This site, on a winged helix-turn-helix transcriptional regulator from Pseudomonadota, poses an awkward chemical problem. It is made mostly of loops, with acidic and basic side chains scattered among aromatic and aliphatic ones, so a binder has to cover hydrophobic patches without stranding the charges beside them. No binding measurements stand behind what follows; every structure and effect is predicted.

Target sequence: MMSDVRIWLDRLSSLHKSQMRKAACAAGMQLVHLEILQYLSMCNRYSNTAQALGEYLGQTKGSLSQSLAFMEEAGYIERKPDPVDRRYARLFLTKEGKALLKRIDSGKILAPDFPEDDAAVEMIQRLLSDWQSHNGLKSFGQCKSCRFNKTVDGGRSQCMLTGEALSKSDVRKICREHEFSSTASAPLS

The starting design is a 64-residue, three-helix minibinder: GGHAYIIYHGLKNIERMGIPDYEELEKEFERIMEELAKAPDSKEINKRERELLERVKEVLERNQ

Predicted starting complex, target first:
Amino acid sequence: MMSDVRIWLDRLSSLHKSQMRKAACAAGMQLVHLEILQYLSMCNRYSNTAQALGEYLGQTKGSLSQSLAFMEEAGYIERKPDPVDRRYARLFLTKEGKALLKRIDSGKILAPDFPEDDAAVEMIQRLLSDWQSHNGLKSFGQCKSCRFNKTVDGGRSQCMLTGEALSKSDVRKICREHEFSSTASAPLS
Amino acid sequence: GGHAYIIYHGLKNIERMGIPDYEELEKEFERIMEELAKAPDSKEINKRERELLERVKEVLERNQ
């Protein structure tokens, strides 16, 4: 029997996707193109590869490759060589890509702005953590909730994995290597 | 696949901290990168890349 939380999550997810699809269509593009814009606008510099994007979106290699080629030819993204592994490229929004996303976000189709509710965010994160534990799914999340995020002298954030100092903007970015703390993400039961 | 960049930064962090594991981990990283250049789609070598990333995480967490 499906739980009440599962029912409303399914409904919310379906509604959200429908709104995104409408917003993409109004801008003359496909849903996947809007998803690429959004991901690249919020991911950190360790997470801006086609591999990370594909994992995040659940897209096949062939489908994603065609979508990325379209976005690059259209001038919304650009590629730069990965400085460590030349087999990979790092993806960046262009000025035009950022402007397009801003224009789509200012439209009336997406849900209106809501004040962030810490309790709601925490509940969603707990559900996500439980889902990942049972399904072996890779974690994506903000550095702010990552077990490697540590407060150091002066109240500043630092990533304990890379040694990178994390600004207030940085801690809100999505990271492919995000992990919840095992004690903080421990069971809802 | 695609973990080399963050592994590199993790290794540089280990080096900066003076953790003795650095040389062993760096040699494994270089071997994996050489092998991936020859066989980029190898599931075994890509698994070793992911395992190396997990070892880097373990070392850094252990030495906080």
């Amino acid at each position: 029997m499906m739980s009440d939380v599962r029912i409303w999550l399914d409904r919310l997810s379906s509604l959200h996707k429908s709104q995104m699809r409408k917003a993409a269509c109004a801008a003359g593009m496909q849903l996947v193109h809007l998803e690429i814009l959004q991901y690249l606008s919020m991911c950190n510099r360790y997470s801006n590869t086609a591999q990370a994007l594909g994992e995040y979106l659940g897209q096949t290699k062939g489908s994603l490759s065609q979508s990325l080629a379209f976005m690059e030819e259209a001038g919304y993204i650009e590629r730069k060589p990965d400085p460590v592994d030349r087999r990979y490229a790092r993806l960046f929004l262009t000025k035009e890509g950022k402007a397009l996303l801003k224009r789509i976000d200012s439209g009336k189709i997406l849900a209106p702005d809501f004040p962030e509710d810490d309790a709601a965010v925490e509940m969603i994160q707990r559900l996500l953590s439980d889902w990942q534990s049972h399904n072996g799914l890779k974690s994506f999340g903000q550095c702010k909730s990552c077990r490697f995020n540590k407060t150091v002298d002066g109240g500043r954030s630092q990533c304990m994995l890379t040694g990178e100092a994390l600004s207030k903007s940085d801690v809100r970015k999505i990271c492919r290597e995000h992990e919840f703390s095992s004690t903080a993400s421990a069971p809802l039961s | 696949g695609g973990h080399a960049y963050i592994i590199y930064h993790g290794l540089k962090n280990i080096e900066r901290m003076g953790i003795p594991d650095y040389e062993e981990l760096e040699k494994e990283f270089e071997r994996i990168m050489e092998e991936l250049a020859k066989a980029p789609d190898s599931k075994e070598i890509n698994k070793r890349e992911r395992e190396l990333l997990e070892r880097v995480k373990e070392v850094l967490e252990r030495n906080q």

Each variant is built on the working design, the best so far, and compared with it.

### Variant 1: N13K+L36M

Once N13K+L36M is made, the predicted interaction is badly undermined. The binder's Asn13, in helix 1, hydrogen-bonds to the backbone of target Met160 and Leu161 and rests against Thr162. Lysine keeps only the Met160 bond. In helix 2, Met36 trades leucine's packing on target Arg87 for a backbone hydrogen bond. A poorer fit at position 13 is a plausible cause, though the substitutions are not tested separately.

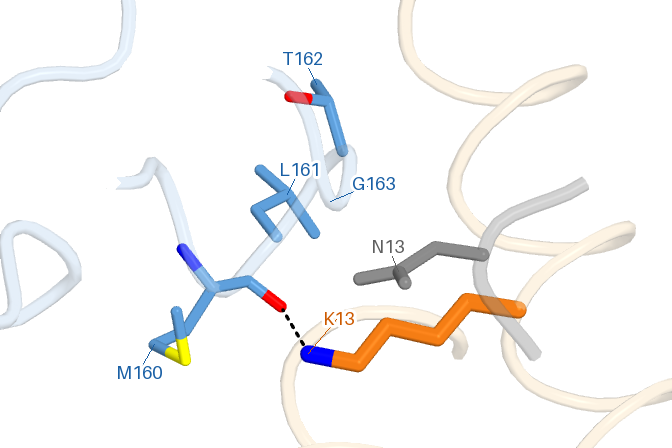
N13K beside target Met160, Leu161, Thr162 and Gly163, with the old side chain gray, the new one orange and target residues blue. In every panel, a dashed line is a polar contact in that particular model; the text counts only contacts that most of the models share.

### Variant 2: R16W+L53I

With R16W+L53I introduced, the binder is predicted to be neither tighter nor weaker, so the working design stands. Its Arg16 only grazes target Thr162 and Gly163, and tryptophan finds no lasting partner. In helix 3, Ile53 leans on target Leu161 where leucine touches Glu177, apparently an even trade.

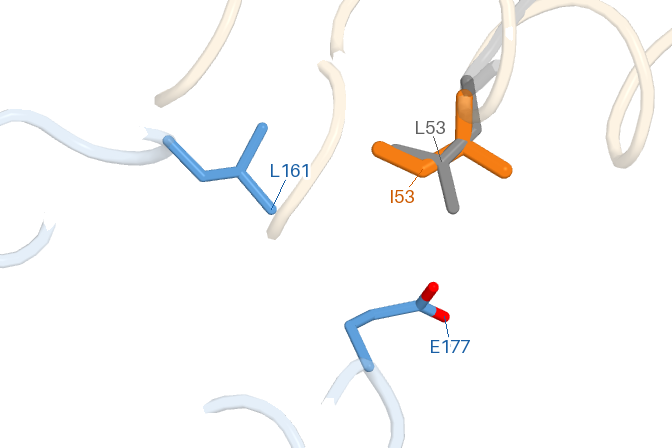
L53I with target Leu161 and Glu177.

### Variant 3: N13T+K57M

For N13T+K57M, computed affinity worsens sharply. The binder's Thr13 loses asparagine's backbone hydrogen bonds and merely brushes target Leu161. Lys57, in helix 3, does double duty: its carbon chain lies on target Phe148 and Leu161 while its amine pairs with Glu177 and Glu179. Methionine keeps the packing but cannot form salt bridges. Either loss could explain the drop.

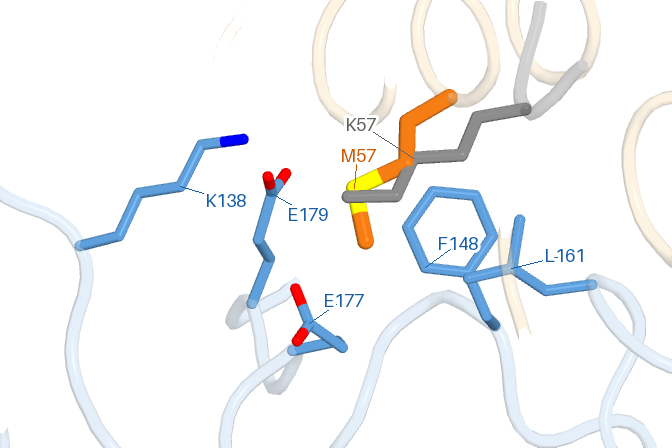
K57M among target Lys138, Phe148, Leu161, Glu177 and Glu179.

### Variant 4: P40G+E61L

The effect of P40G+E61L on modelled binding is neutral, and neither is kept. The binder's loop residue Pro40 sits against target Arg87, which glycine hardly reaches. In helix 3, Leu61 gives up glutamate's salt bridge to target Arg147 but packs against that arginine and Phe148. Hydrophobic contact may be making up for the lost ion pair.

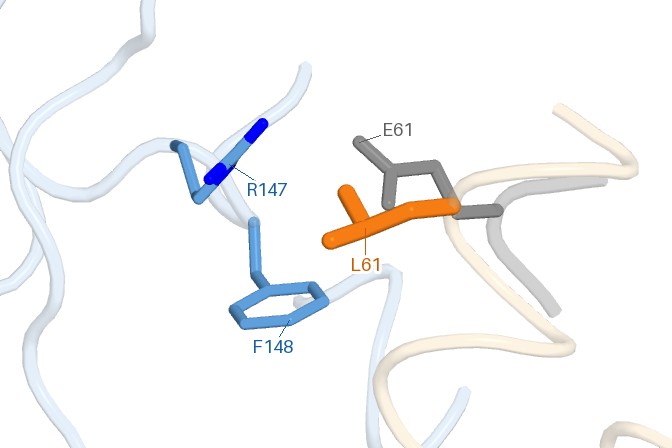
E61L next to target Arg147 and Phe148.

### Variant 5: G2Q+N13D

For G2Q+N13D, the model gives severely impaired binding. The binder adopts a different pose, in which neither new residue holds on to the target. Gone are Gly2's backbone hydrogen bonds to target Tyr88 and Arg176, along with Asn13's contacts. Aspartate has asparagine's shape, but is charged and cannot donate a hydrogen bond, which may make it a poor neighbor for backbone carbonyls.

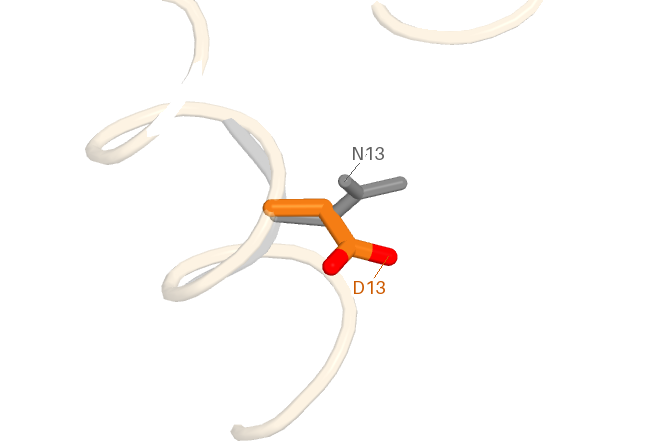
N13D, with the old binder laid onto the new pose and no target residue near enough to draw.

### Variant 6: H9Q+L53A

H9Q+L53A comes out worse in the prediction. In helix 1, the binder's His9 lies against target Tyr46 and Thr162, whereas glutamine reaches only Thr162. Ala53 lacks leucine's contact with target Glu177, and binder Ile6 also slips off Thr162. Removing a flat ring and shortening an aliphatic side chain probably leaves the interface underfilled.

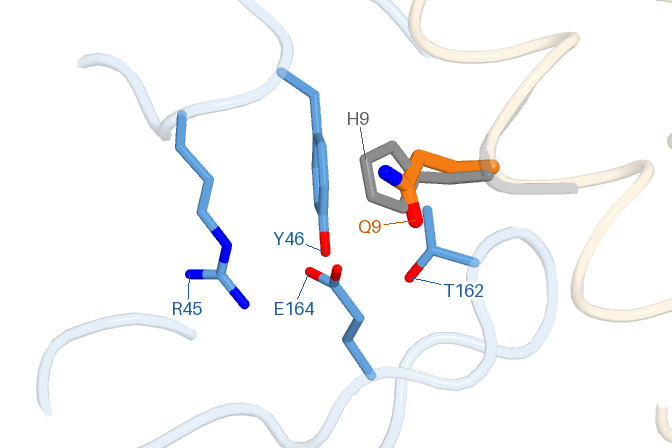
H9Q near target Arg45, Tyr46, Thr162 and Glu164.

### Variant 7: I6R+Y8K

Once I6R+Y8K is made, the computed interaction is heavily undermined. Both helix 1 positions keep their partners: Arg6, like isoleucine, meets target Tyr46, Leu161, Thr162 and Glu177, and Lys8, like tyrosine, meets Val84. The contacts therefore don't explain the loss. Partly burying charges against nonpolar groups could be the cost.

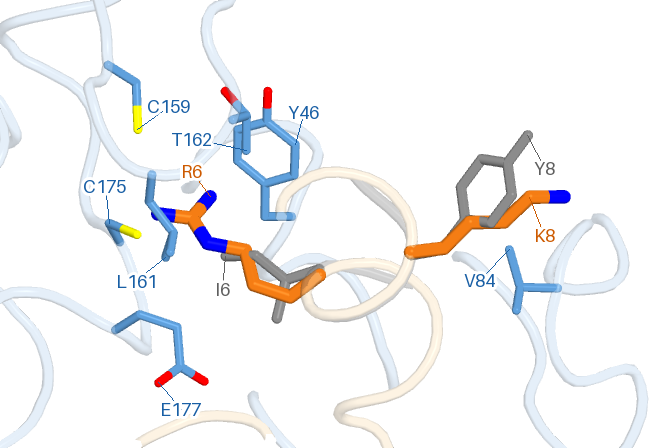
I6R+Y8K with target residues including Tyr46, Val84, Leu161, Thr162 and Glu177.

### Variant 8: G1M+M17K

Introducing G1M+M17K gives a binder predicted to be tighter, and it becomes the working design. Its N-terminal Met1 keeps glycine's backbone hydrogen bond to target Arg176 and adds packing on Tyr88, a natural partner for a flexible thioether. Position 17, in helix 1, has no persistent target contact before or after. Met1 offers the visible explanation, but Lys17 could help indirectly.

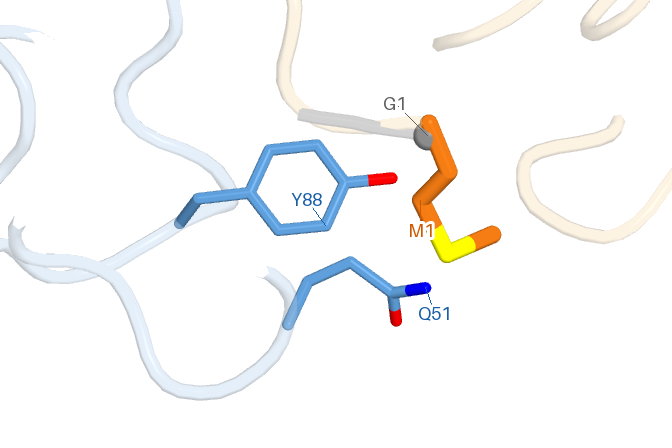
G1M beside target Gln51 and Tyr88.

### Variant 9: K17L+P40V

For K17L+P40V, expected affinity falls steeply. No reliable pose emerges, so there are no new contacts to interpret. Beforehand, the binder's Lys17 is off the interface and Pro40 touches target Arg87. Since glycine is tolerated at position 40, losing proline alone seems an insufficient reason. A branched residue in the loop or added hydrophobicity at 17 might be responsible.

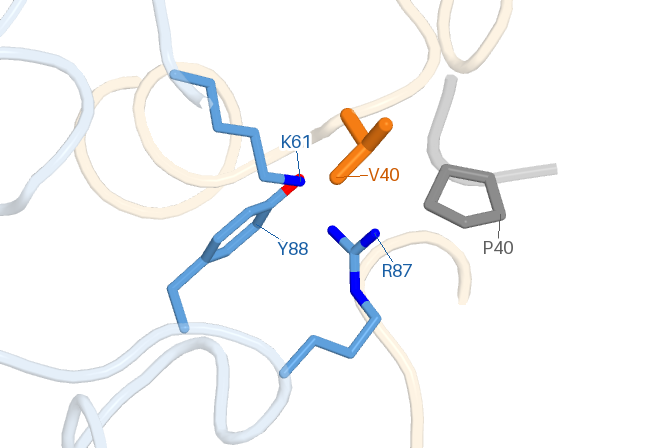
P40V, with the variant laid onto the earlier design's pose, near target Lys61, Arg87 and Tyr88.

### Variant 10: H3R+G10A

The predicted effect of H3R+G10A is favorable, and both are carried into the working design. In the binder's N-terminal loop, His3 touches target Arg176. Arginine keeps that contact, despite the like charges, and adds packing and a salt bridge with Glu177, while binder Lys57 loses its own bridge to that glutamate. Ala10 puts a methyl against target Leu161, which glycine scarcely touches, and alanine generally favors a helix. Either substitution, or both, may provide the gain.

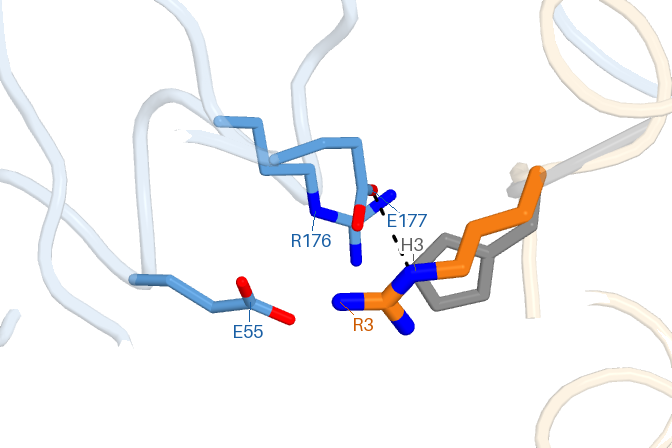
H3R with target Glu55, Arg176 and Glu177.

### Variant 11: A4I+N13F

For A4I+N13F, the model shows essentially unaltered binding, and the working design is retained. The binder's Phe13 loses asparagine's hydrogen bonds but spreads over target Met160, Thr162 and Gly163. At the start of helix 1, Ile4 packs on target Val84, Asp85 and Tyr88, where alanine makes only glancing contact. New packing at either position may offset the lost bonds, so phenylalanine is not necessarily harmless alone.

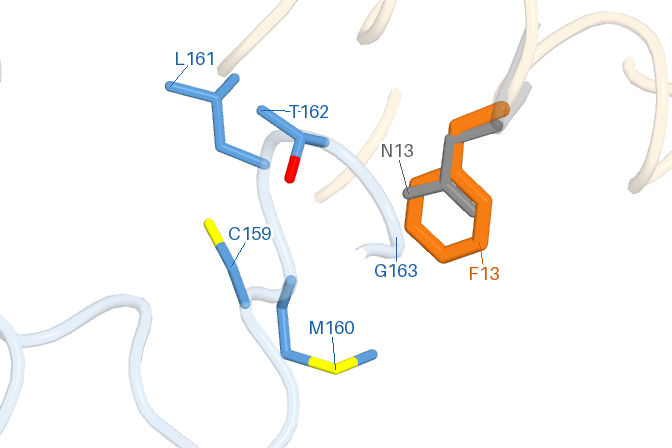
N13F along the target stretch from Cys159 to Gly163.

### Variant 12: R3Q+N13S

R3Q+N13S is predicted to be much worse. The binder's Gln3 still touches target Arg176, but its salt bridge to Glu177 becomes a hydrogen bond. Ser13 only skims target Leu161, Thr162 and Gly163. Serine seems too short to supply either asparagine's hydrogen bonds or phenylalanine's packing, and the lost charge at position 3 may add to the damage.

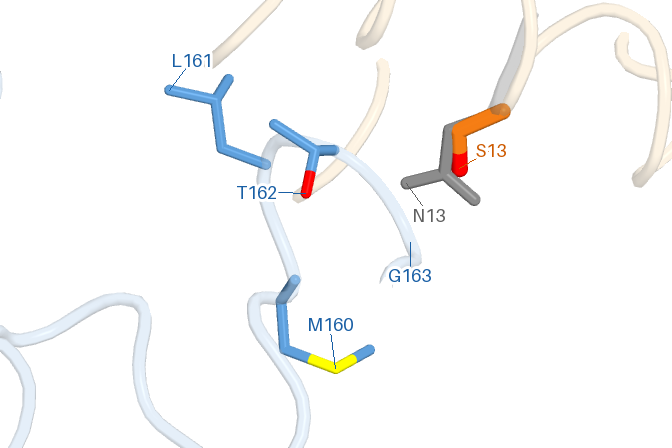
N13S beside target Met160, Leu161, Thr162 and Gly163.

### Variant 13: M1V+N13V

Once M1V+N13V is made, the modelled interaction is undermined. The binder's Val1 retains what methionine has in the working design: packing on target Gln51 and Tyr88, and the backbone bond to Arg176. Val13, whose side chain cannot hydrogen-bond, keeps only target Thr162. That makes position 13 the likelier source of the loss.

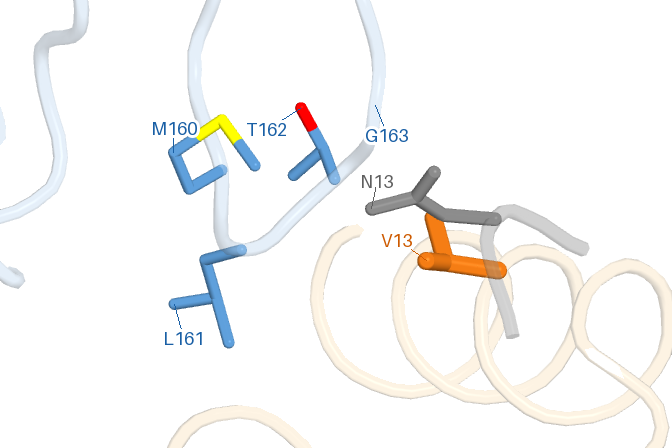
N13V with target Met160, Leu161, Thr162 and Gly163.

### Variant 14: M1L+I6Y

With M1L+I6Y introduced, the binder is expected to be weaker. Its Leu1 keeps the backbone bond to target Arg176 but loses the packing on Gln51 and Tyr88. Tyr6 meets the same target residues as isoleucine: Tyr46, Leu161, Thr162 and Glu177. The lost N-terminal packing may matter, and tyrosine, like arginine, may be too large or polar for position 6.

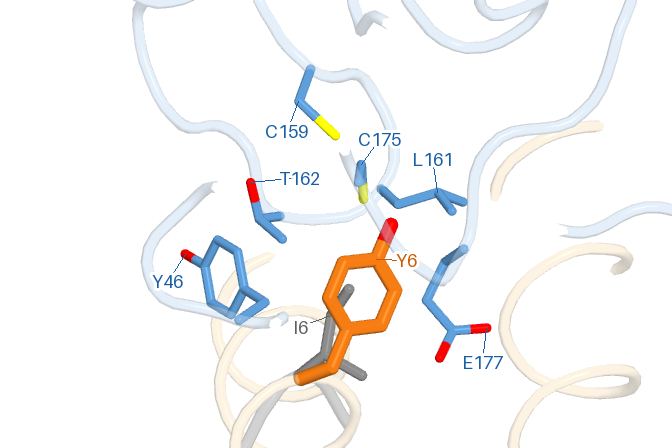
I6Y among target residues including Tyr46, Leu161, Thr162 and Glu177.

### Variant 15: L36K+P40D

For L36K+P40D, predicted affinity is maintained, and neither is adopted. The binder's Leu36, by now only brushing target Arg87, becomes a lysine paired with target Asp85. Asp40 largely loses proline's contact with Arg87, while binder Asp41 gains a salt bridge to it and a hydrogen bond to Tyr88. These polar contacts may be too solvent-exposed to repay the cost of shedding water.

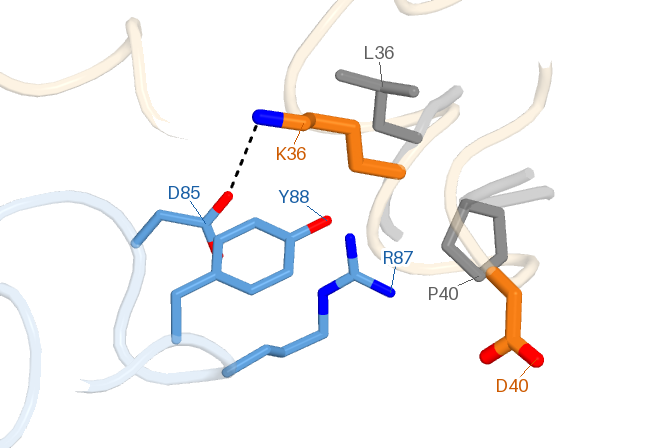
L36K+P40D near target Asp85, Arg87 and Tyr88.

### What this target wants

The best design overall is variant 10, predicted to bind better than the start and with a confidently modelled interface. It carries G1M+H3R+G10A+M17K: MGRAYIIYHALKNIERKGIPDYEELEKEFERIMEELAKAPDSKEINKRERELLERVKEVLERNQ

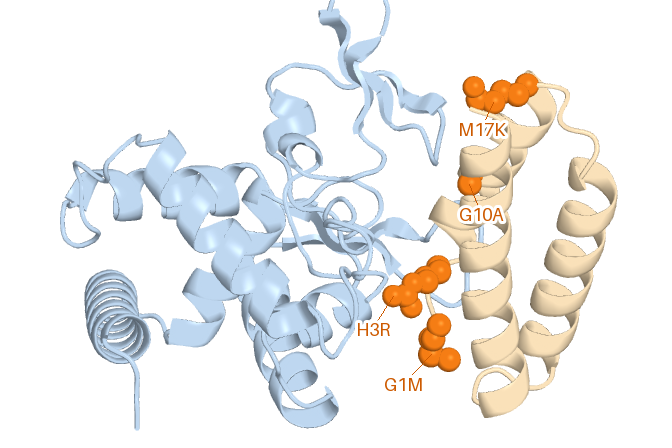
The whole final complex, with the target pale blue, the binder pale orange and side chains that differ from the start as orange spheres.

With substitutions always paired, single-position preferences remain inferences. The predictions favor a binder whose helix 1 fits closely against target Tyr46, Val84 and the Met160 to Gly163 stretch. That means compact, hydrophobic Ile6, rings at Tyr8 and His9, a small methyl at Ala10, and Asn13 hydrogen-bonding to the target backbone. Binder Tyr5 also packs extensively, but is never varied.

At the binder's N-terminus, they favor Met1 against target Gln51 and Tyr88, glycine at 2, and Arg3 paired with target Glu177. In helix 3, they favor an aliphatic residue of leucine's size at 53, and Lys57 for both packing and its salt bridge to target Glu179. Lys17 is worth keeping, although its role is unexplained.

The choices to avoid, on these predictions, are lysine, aspartate, serine, threonine or valine at binder position 13, arginine or tyrosine at 6, lysine at 8, and Leu17 combined with Val40. Phe13 breaks even in the company of Ile4. Positions 16, 36 and 61 tolerate some change, but the extra salt bridges around target Asp85 and Arg87 bring no predicted gain.